# Fitting a minibinder to RNA 2',3'-cyclic phosphodiesterase

The surface to be covered is a stretch of strands and their bordering loops on RNA 2',3'-cyclic phosphodiesterase from Pseudomonadota. It mixes aromatic rings, charged side chains and small polar groups. The binder is a helical protein of 65 residues. Every structure and binding outcome here is computed rather than measured.

Target sequence: MADSRTPDVPSLRLFFALWPDDATRDALDRTGKWLHRHWGGRRMRAETLHITLAFLGTTPADRLDALIGCADGIAAEPFALVLDRPGYWRHNHVGWLGASEAPPPHLALVTALNAALQAGGFPVDARAHVPHVTLLRNTAGGDLPLCRPVSWAVPDFVLVRSRTDPTGAQYEVIRRWLLVHPK

Starting binder sequence: MPKNVDDITDPDEVFEYAYDKMIHELGLPEDEETGKLFKKIYEEYKKEHPGETTYSAFYDYIFSD

Structure prediction before any mutation:
Amino acid sequence: MADSRTPDVPSLRLFFALWPDDATRDALDRTGKWLHRHWGGRRMRAETLHITLAFLGTTPADRLDALIGCADGIAAEPFALVLDRPGYWRHNHVGWLGASEAPPPHLALVTALNAALQAGGFPVDARAHVPHVTLLRNTAGGDLPLCRPVSWAVPDFVLVRSRTDPTGAQYEVIRRWLLVHPK
Amino acid sequence: MPKNVDDITDPDEVFEYAYDKMIHELGLPEDEETGKLFKKIYEEYKKEHPGETTYSAFYDYIFSD
Repeated sequence: MADSRTPDVPSLRLFFALWPDDATRDALDRTGKWLHRHWGGRRMRAETLHITLAFLGTTPADRLDALIGCADGIAAEPFALVLDRPGYWRHNHVGWLGASEAPPPHLALVTALNAALQAGGFPVDARAHVPHVTLLRNTAGGDLPLCRPVSWAVPDFVLVRSRTDPTGAQYEVIRRWLLVHPK
Repeated sequence: MPKNVDDITDPDEVFEYAYDKMIHELGLPEDEETGKLFKKIYEEYKKEHPGETTYSAFYDYIFSD
């Protein structure tokens, strides 16, 4: 019998993300249904849809306060994101909706977060990525269909705890930081 | 104290680190089907890119167009 629970006390599986509100989530879920019709594969569950900002992975639970402290110091402005480019990665079989171009405030947030995490001694991969939402897994992709752009007003970012079981990832938002215009 | 994951030289360790990162970043289930798929991907990668043994090289491969 495989391990049926994730240890909570000794370690946590963590990442920072943009988490959609209900309207944005619904729009992303509809796009996932549309891409699935064209490309097949398996749809990601609506409650898991997000844009990853930084992946920490397995992190000792006693480092959580330090991790939160890194993010507490970030000053970043709210911004708008438009996800307008469907795509897939042929080598990992994932279909997604992404931005044709990352807006400068998104890049600034990712850069500031990665720098703070590295300074705090957390292992991060600081390579820049264009923002995307995974919508399908196990897809072979295909011709790019026309997709309605999804607008995403970004007022905050979150720290998410993940647990994984055979039916999929289980996510819990454990801390939220509002983006505000610094004065 | 940043760590350099590209100092990992054992291919099994490279795979395990990349797999853990990928399932979280992509929101994929940690199940037998996903594990077999990514193991197959890694085996094909090693055949197609002999001598490119680092985590970063494999990561770039799986997120390439």

Each design makes substitutions in the parent, the best binder so far, and is compared with it.

## The binder's loops and helices

Design 1. The starting binder has no reliable placement on the target, so no contacts can be assigned to Pro2 in its opening loop. Does Pro2→Gln hurt binding?

Prediction: No, binding is essentially unchanged, and the parent stays. Gln2 finds no lasting partner on the target, which may be why the substitution matters little.

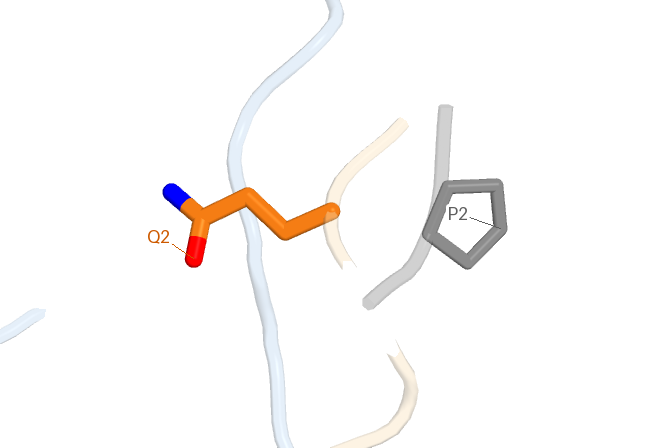
Pro2→Gln, with the old binder laid onto the new pose, the old side chain gray and the new one orange; target residues, blue in the close-ups, are too distant to appear here. In every panel, a dashed line is a polar contact in that particular model; the text follows the consensus of the predictions, so the two can differ.

Design 2. The binder's loop residue Asp31, Phe38 in helix 2 and Tyr55 in helix 3 likewise have no assignable contacts. Would Asp31→Asn, Phe38→Leu and Tyr55→Phe together strengthen its grip?

Prediction: No, they weaken it and are dropped. The binder gives up a charge, an aromatic ring and a hydroxyl, but its placement remains uncertain, so contacts cannot explain the loss.

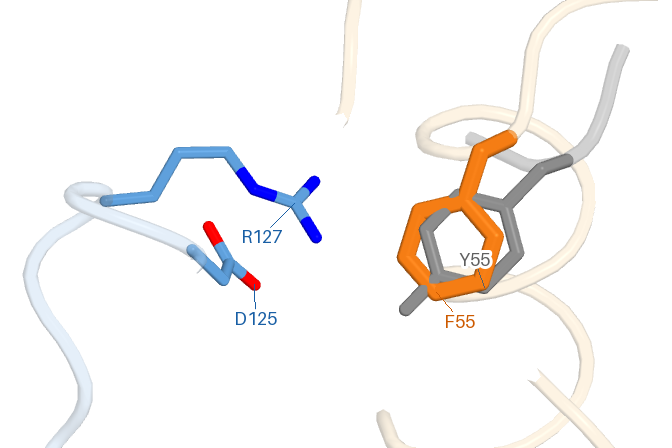
Tyr55→Phe, with target Asp125 and Arg127.

Design 3. Binder Asp20 lies in helix 1, Asp31 in the following loop and Ser64 in the tail, all without known partners. Are Asp20→Phe, Asp31→Val and Ser64→Tyr likely to be harmful?

Prediction: Yes, likely harmful, so the parent is kept. Again no dependable binding geometry emerges, and no single substitution can take the blame.

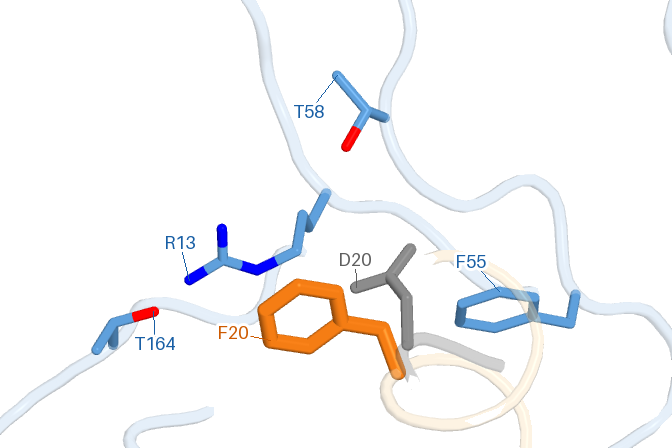
Asp20→Phe, with target Arg13, Phe55, Thr58 and Thr164.

Design 4. Binder Phe38, still without a defined contact, now changes alone to a smaller, branched residue. How would you characterise the effect of Phe38→Val?

Prediction: Neutral, with binding about the same, and the substitution is not retained. Val38 makes no consistent contact with the target.

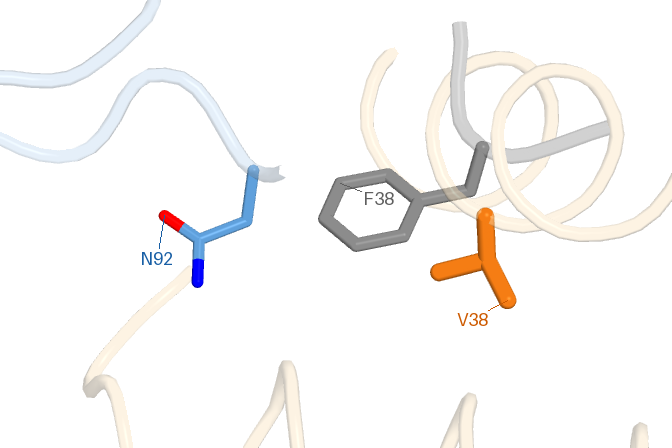
Phe38→Val, with target Asn92.

Design 5. Ser64 in the binder's tail is small and polar, with no established partner. Does Ser64→Ile hurt binding?

Prediction: Yes, it hurts, and serine stays. The binder still lacks a trustworthy position, leaving the cause unclear.

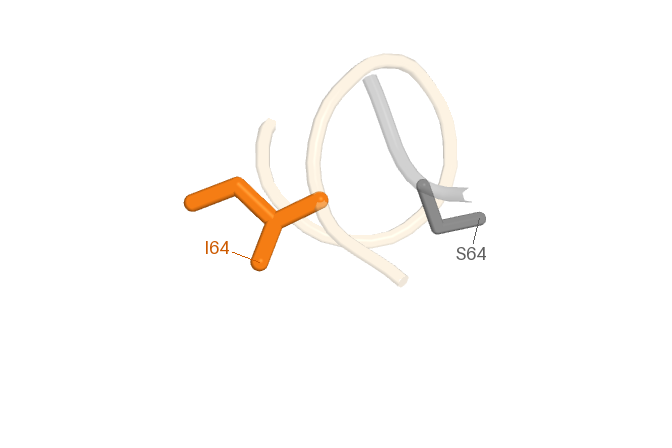
Ser64→Ile, with the old binder laid onto the new pose and no target residue near enough to draw.

Design 6. Binder Tyr59 sits in helix 3, its contacts also undefined. Would Tyr59→His strengthen the grip on the target?

Prediction: Yes, it strengthens binding greatly, and this design becomes the parent. His59 rests against target Arg127 and forms a hydrogen bond with it. A neutral histidine can accept a hydrogen bond directly on its compact ring, which plausibly suits this arginine better than the longer tyrosine does.

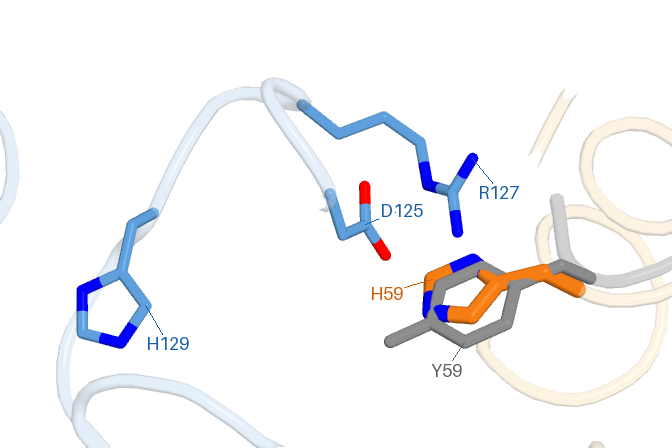
Tyr59→His, with target Asp125, Arg127 and His129.

## Around target Thr164, Pro166, His91 and Arg13

Design 7. Binder Ile23, in helix 1, lies against target Thr164. Is Ile23→Gly likely to be harmful to binding?

Prediction: Yes, likely very harmful, and it is rejected. Gly23 holds no stable contact, and the binder shifts. Its Asp20 gains contacts with target Gly57 and Thr58, but its Lys3 loses a backbone hydrogen bond to target Val124, and its Val5 and Tyr17 leave target Asp125 and Phe55, respectively. Glycine removes a packing surface and tends to loosen helices, and either effect could unseat the binder.

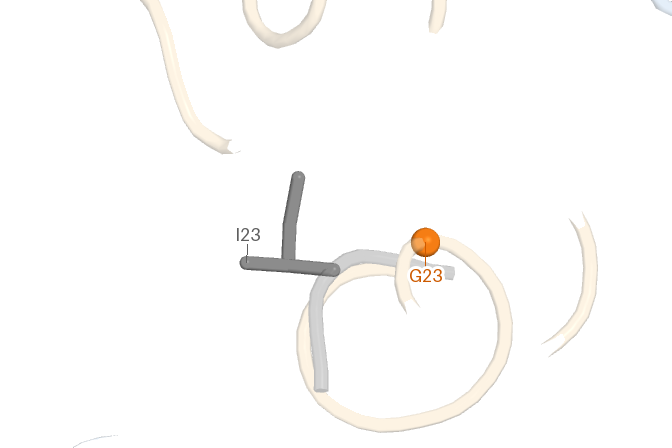
Ile23→Gly, with the old binder laid onto the new pose and no target residue within drawing range.

Design 8. Binder Asp31, in the loop after helix 1, now touches target Pro166. What effect does Asp31→Pro have on binding?

Prediction: Strongly unfavourable, so the parent stands. The binder can no longer be placed reliably. Proline restricts the backbone and lacks an amide hydrogen, so it may distort the loop. The earlier losses involving Asn31 and Val31 also fit a preference for aspartate, although other substitutions accompany both.

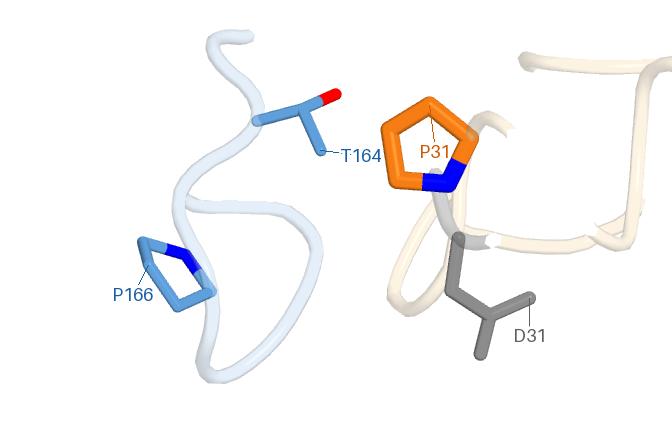
Asp31→Pro, with target Thr164 and Pro166.

Design 9. Binder Tyr61, in helix 3, both leans on target His91 and forms a hydrogen bond with it. Does Tyr61→Ser hurt binding?

Prediction: Yes, it hurts, and tyrosine is kept. Ser61 only grazes His91. Serine preserves a hydroxyl but probably lacks the reach and the broad ring needed to engage this histidine.

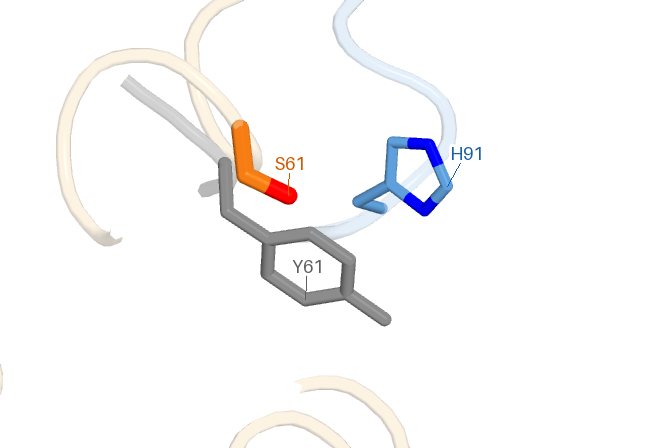
Tyr61→Ser, with target His91.

Design 10. Binder Asp20, in helix 1, forms a salt bridge with target Arg13. Would Asp20→Glu tighten the grip?

Prediction: No, binding stays roughly where it is, and Asp20 remains. Glu20 makes the same salt bridge, suggesting that the flexible arginine accommodates either length of acid.

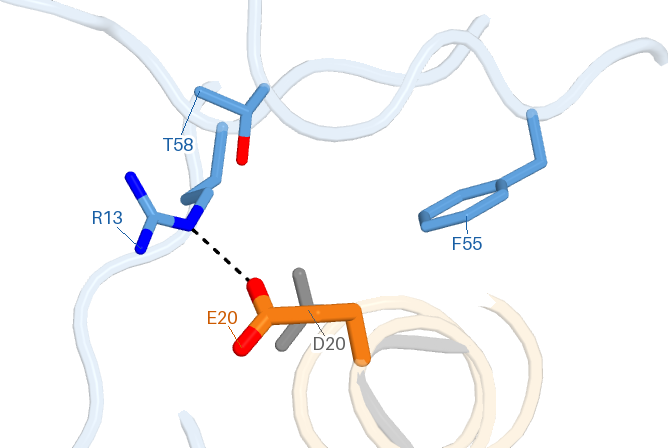
Asp20→Glu, with target Arg13, Phe55 and Thr58.

## The target loops bearing Arg127 and Asn92

Design 11. Asp6, in the binder's opening loop, has no persistent contact with the target. Is Asp6→Asn likely to be harmful?

Prediction: No, likely beneficial, and this design becomes the parent. Asn6 merely brushes target Arg127, too little to explain the gain. One possibility is that removing the negative charge eases repulsion from nearby target Asp125.

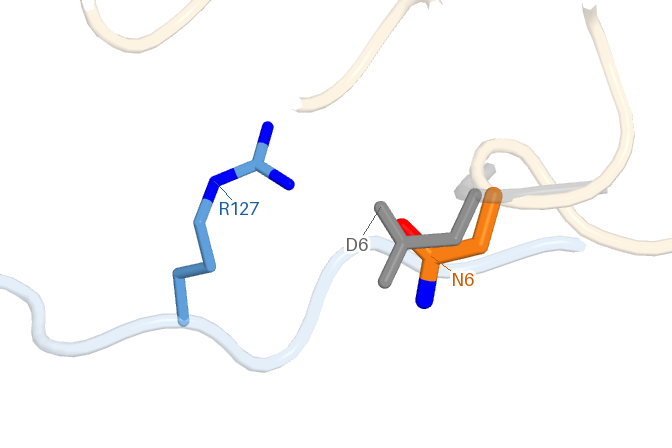
Asp6→Asn, with target Arg127.

Design 12. Binder Ile62, in helix 3, is linked to target Asn92 by a backbone hydrogen bond. How would you characterise the effect of Ile62→Leu?

Prediction: Favourable, as binding improves, and Leu62 is carried forward. The same hydrogen bond persists, so the contacts offer no explanation. Leucine generally suits a helix better than the beta-branched isoleucine and may steady this end of helix 3.

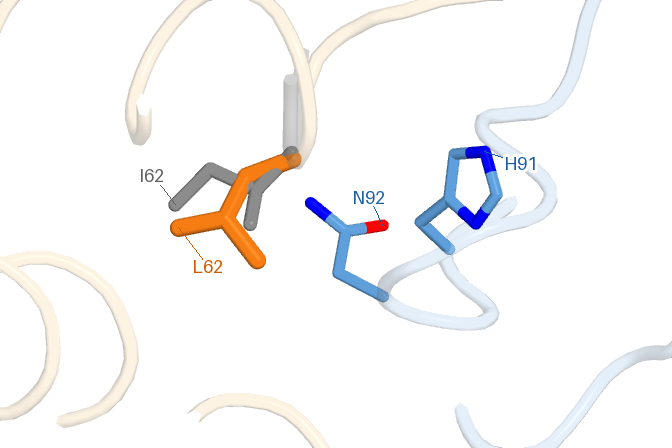
Ile62→Leu, with target His91 and Asn92.

Design 13. In the current parent, loop residue Asn4 skims target Val124, Asn6 now forms hydrogen bonds with target Asp125 and Arg127, and His59 keeps its packing and hydrogen bond with Arg127. Do Asn4→Ile, Asn6→Asp and His59→Tyr together hurt binding?

Prediction: Yes, they hurt, and none is kept. Ile4 makes only glancing contact with target Pro123. Asp6 gains a salt bridge to Arg127 but brings its negative charge close to Asp125, while Tyr59 lies against Arg127 without the hydrogen bond. Elsewhere, binder Phe63 gains a backbone hydrogen bond to target Trp89, and binder Asp65 loses one to target Arg90.

Undoing two individually helpful substitutions probably accounts for the loss, although their shares cannot be separated from that of Ile4. A new salt bridge need not pay off when a like charge sits beside it.

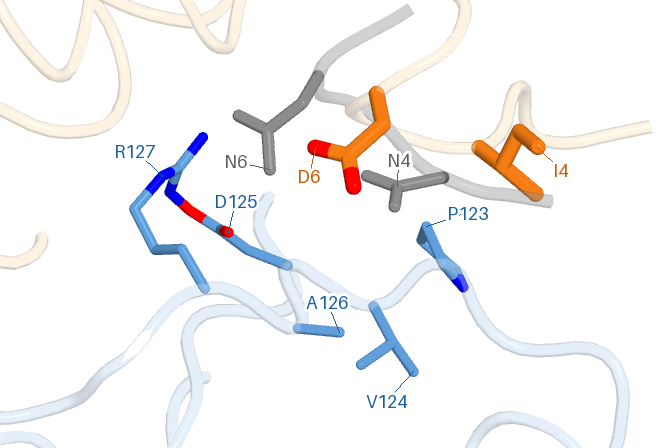
Asn6→Asp and Asn4→Ile, with target Pro123, Val124, Asp125, Ala126 and Arg127.

## The target's Phe55 patch and the binder's chain ends

Design 14. Binder Val5, in the opening loop, rests on target Asp125, and Lys21 in helix 1 lies against target Phe55. Just beyond that helix, binder Gly27 makes a backbone hydrogen bond to target Tyr171. Would Val5→Met, Lys21→Tyr and Gly27→Met strengthen the grip?

Prediction: No, they weaken it sharply and are discarded. Met5 trades Asp125 for a faint contact with target Pro123, Tyr21 stays on Phe55, and Met27 presses against target Met44, Thr48 and Tyr171 without the hydrogen bond. The backbone bond from binder Phe63 to target Trp89 appears again.

Glycine may allow a turn that methionine disfavours, or the lost Val5 contact may be costly. The three changes come together, so the cause stays open.

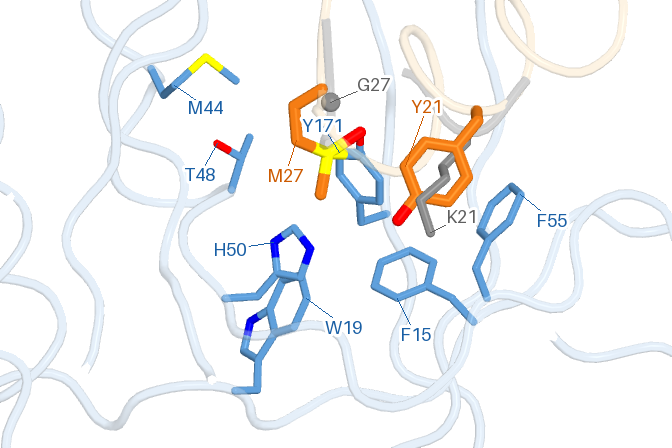
Gly27→Met and Lys21→Tyr, with target residues including Met44, Thr48, Phe55 and Tyr171.

Design 15. Binder Glu25, in helix 1, fits against target Thr52 and Phe55 and forms a hydrogen bond with Thr52. It also makes backbone hydrogen bonds to target His50 and Tyr171. Is Glu25→Val likely to be harmful?

Prediction: Yes, likely harmful, so glutamate stays. Val25 keeps the packing and the His50 bond but loses the bonds to Thr52 and Tyr171. Binder Asp20 now touches Phe55, and binder Lys21 gains a salt bridge to target Asp125. These additions apparently cannot replace the lost hydrogen bonds, suggesting that this spot needs polar chemistry as well as bulk.

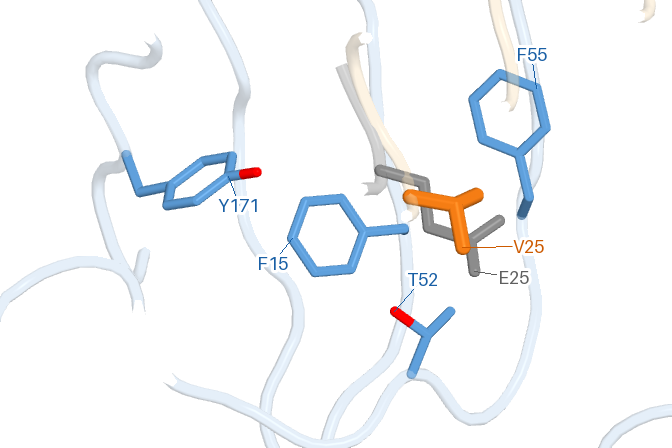
Glu25→Val, with target Phe15, Thr52, Phe55 and Tyr171.

Design 16. In the binder's opening loop, Lys3 now only just reaches target Val124. In its tail, Ser64 and Asp65 each make a backbone hydrogen bond with target Arg90. What is the combined effect of Lys3→Tyr, Ser64→Met and Asp65→Glu?

Prediction: Favourable, with improved binding, and this design becomes the parent. Tyr3 lies against target Pro123 and pairs backbone to backbone with Val124. Both tail residues keep their Arg90 bonds, while Met64 adds packing against target His91, and Glu65 forms a salt bridge with target Arg85 and rests on target Trp96.

A ring against proline and longer side chains in the tail could each contribute, but none is tested alone. Binder Phe63 also gains its backbone bond to target Trp89, though that bond appears in losing designs too.

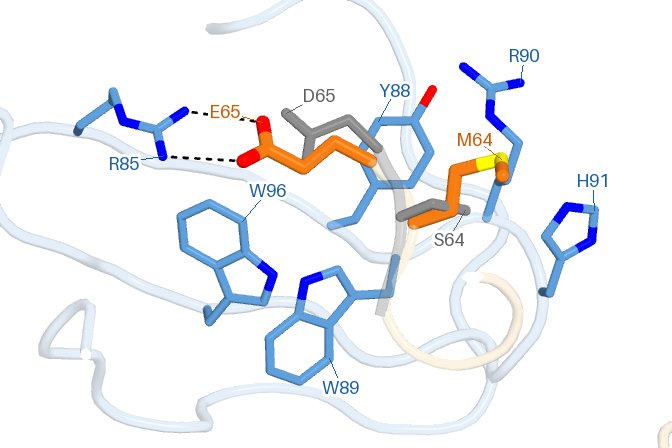
Asp65→Glu and Ser64→Met, with target Arg85, Tyr88, Trp89, Arg90, His91 and Trp96.

## The whole interface

Design 16 is the best overall, with a confidently modelled interface and far better predicted binding than the starting binder. It carries Lys3→Tyr, Asp6→Asn, Tyr59→His, Ile62→Leu, Ser64→Met and Asp65→Glu.

Final binder sequence: MPYNVNDITDPDEVFEYAYDKMIHELGLPEDEETGKLFKKIYEEYKKEHPGETTYSAFHDYLFME

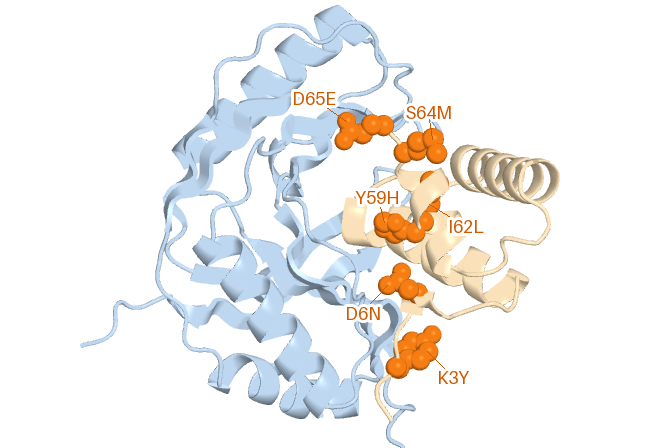
The final complex, with the target pale blue, the binder pale orange and the side chains that differ from the start shown as orange spheres.

Along the target loop from Pro123 to Arg127, the predictions favour histidine at binder position 59, the largest single gain, and neutral asparagine at position 6. Binder Asp60 adds a modelled salt bridge to Arg127, while Tyr3 and Val5 supply packing and backbone bonds.

Across the target's strands, they favour hydrophobic bulk at binder position 23 and a hydrogen-bonding glutamate at 25, and they accept either acid at 20. Against the target stretch from Arg85 to Trp96, they favour tyrosine at binder position 61 and leucine at 62, with Met64 and Glu65 supported only as a group with Tyr3.

The predictions argue against glycine at binder position 23, valine at 25, proline at 31, serine at 61 and an acid at 6 beside target Asp125. They also disfavour enlarging positions 5, 21 and 27 together, even though that adds packing at 27.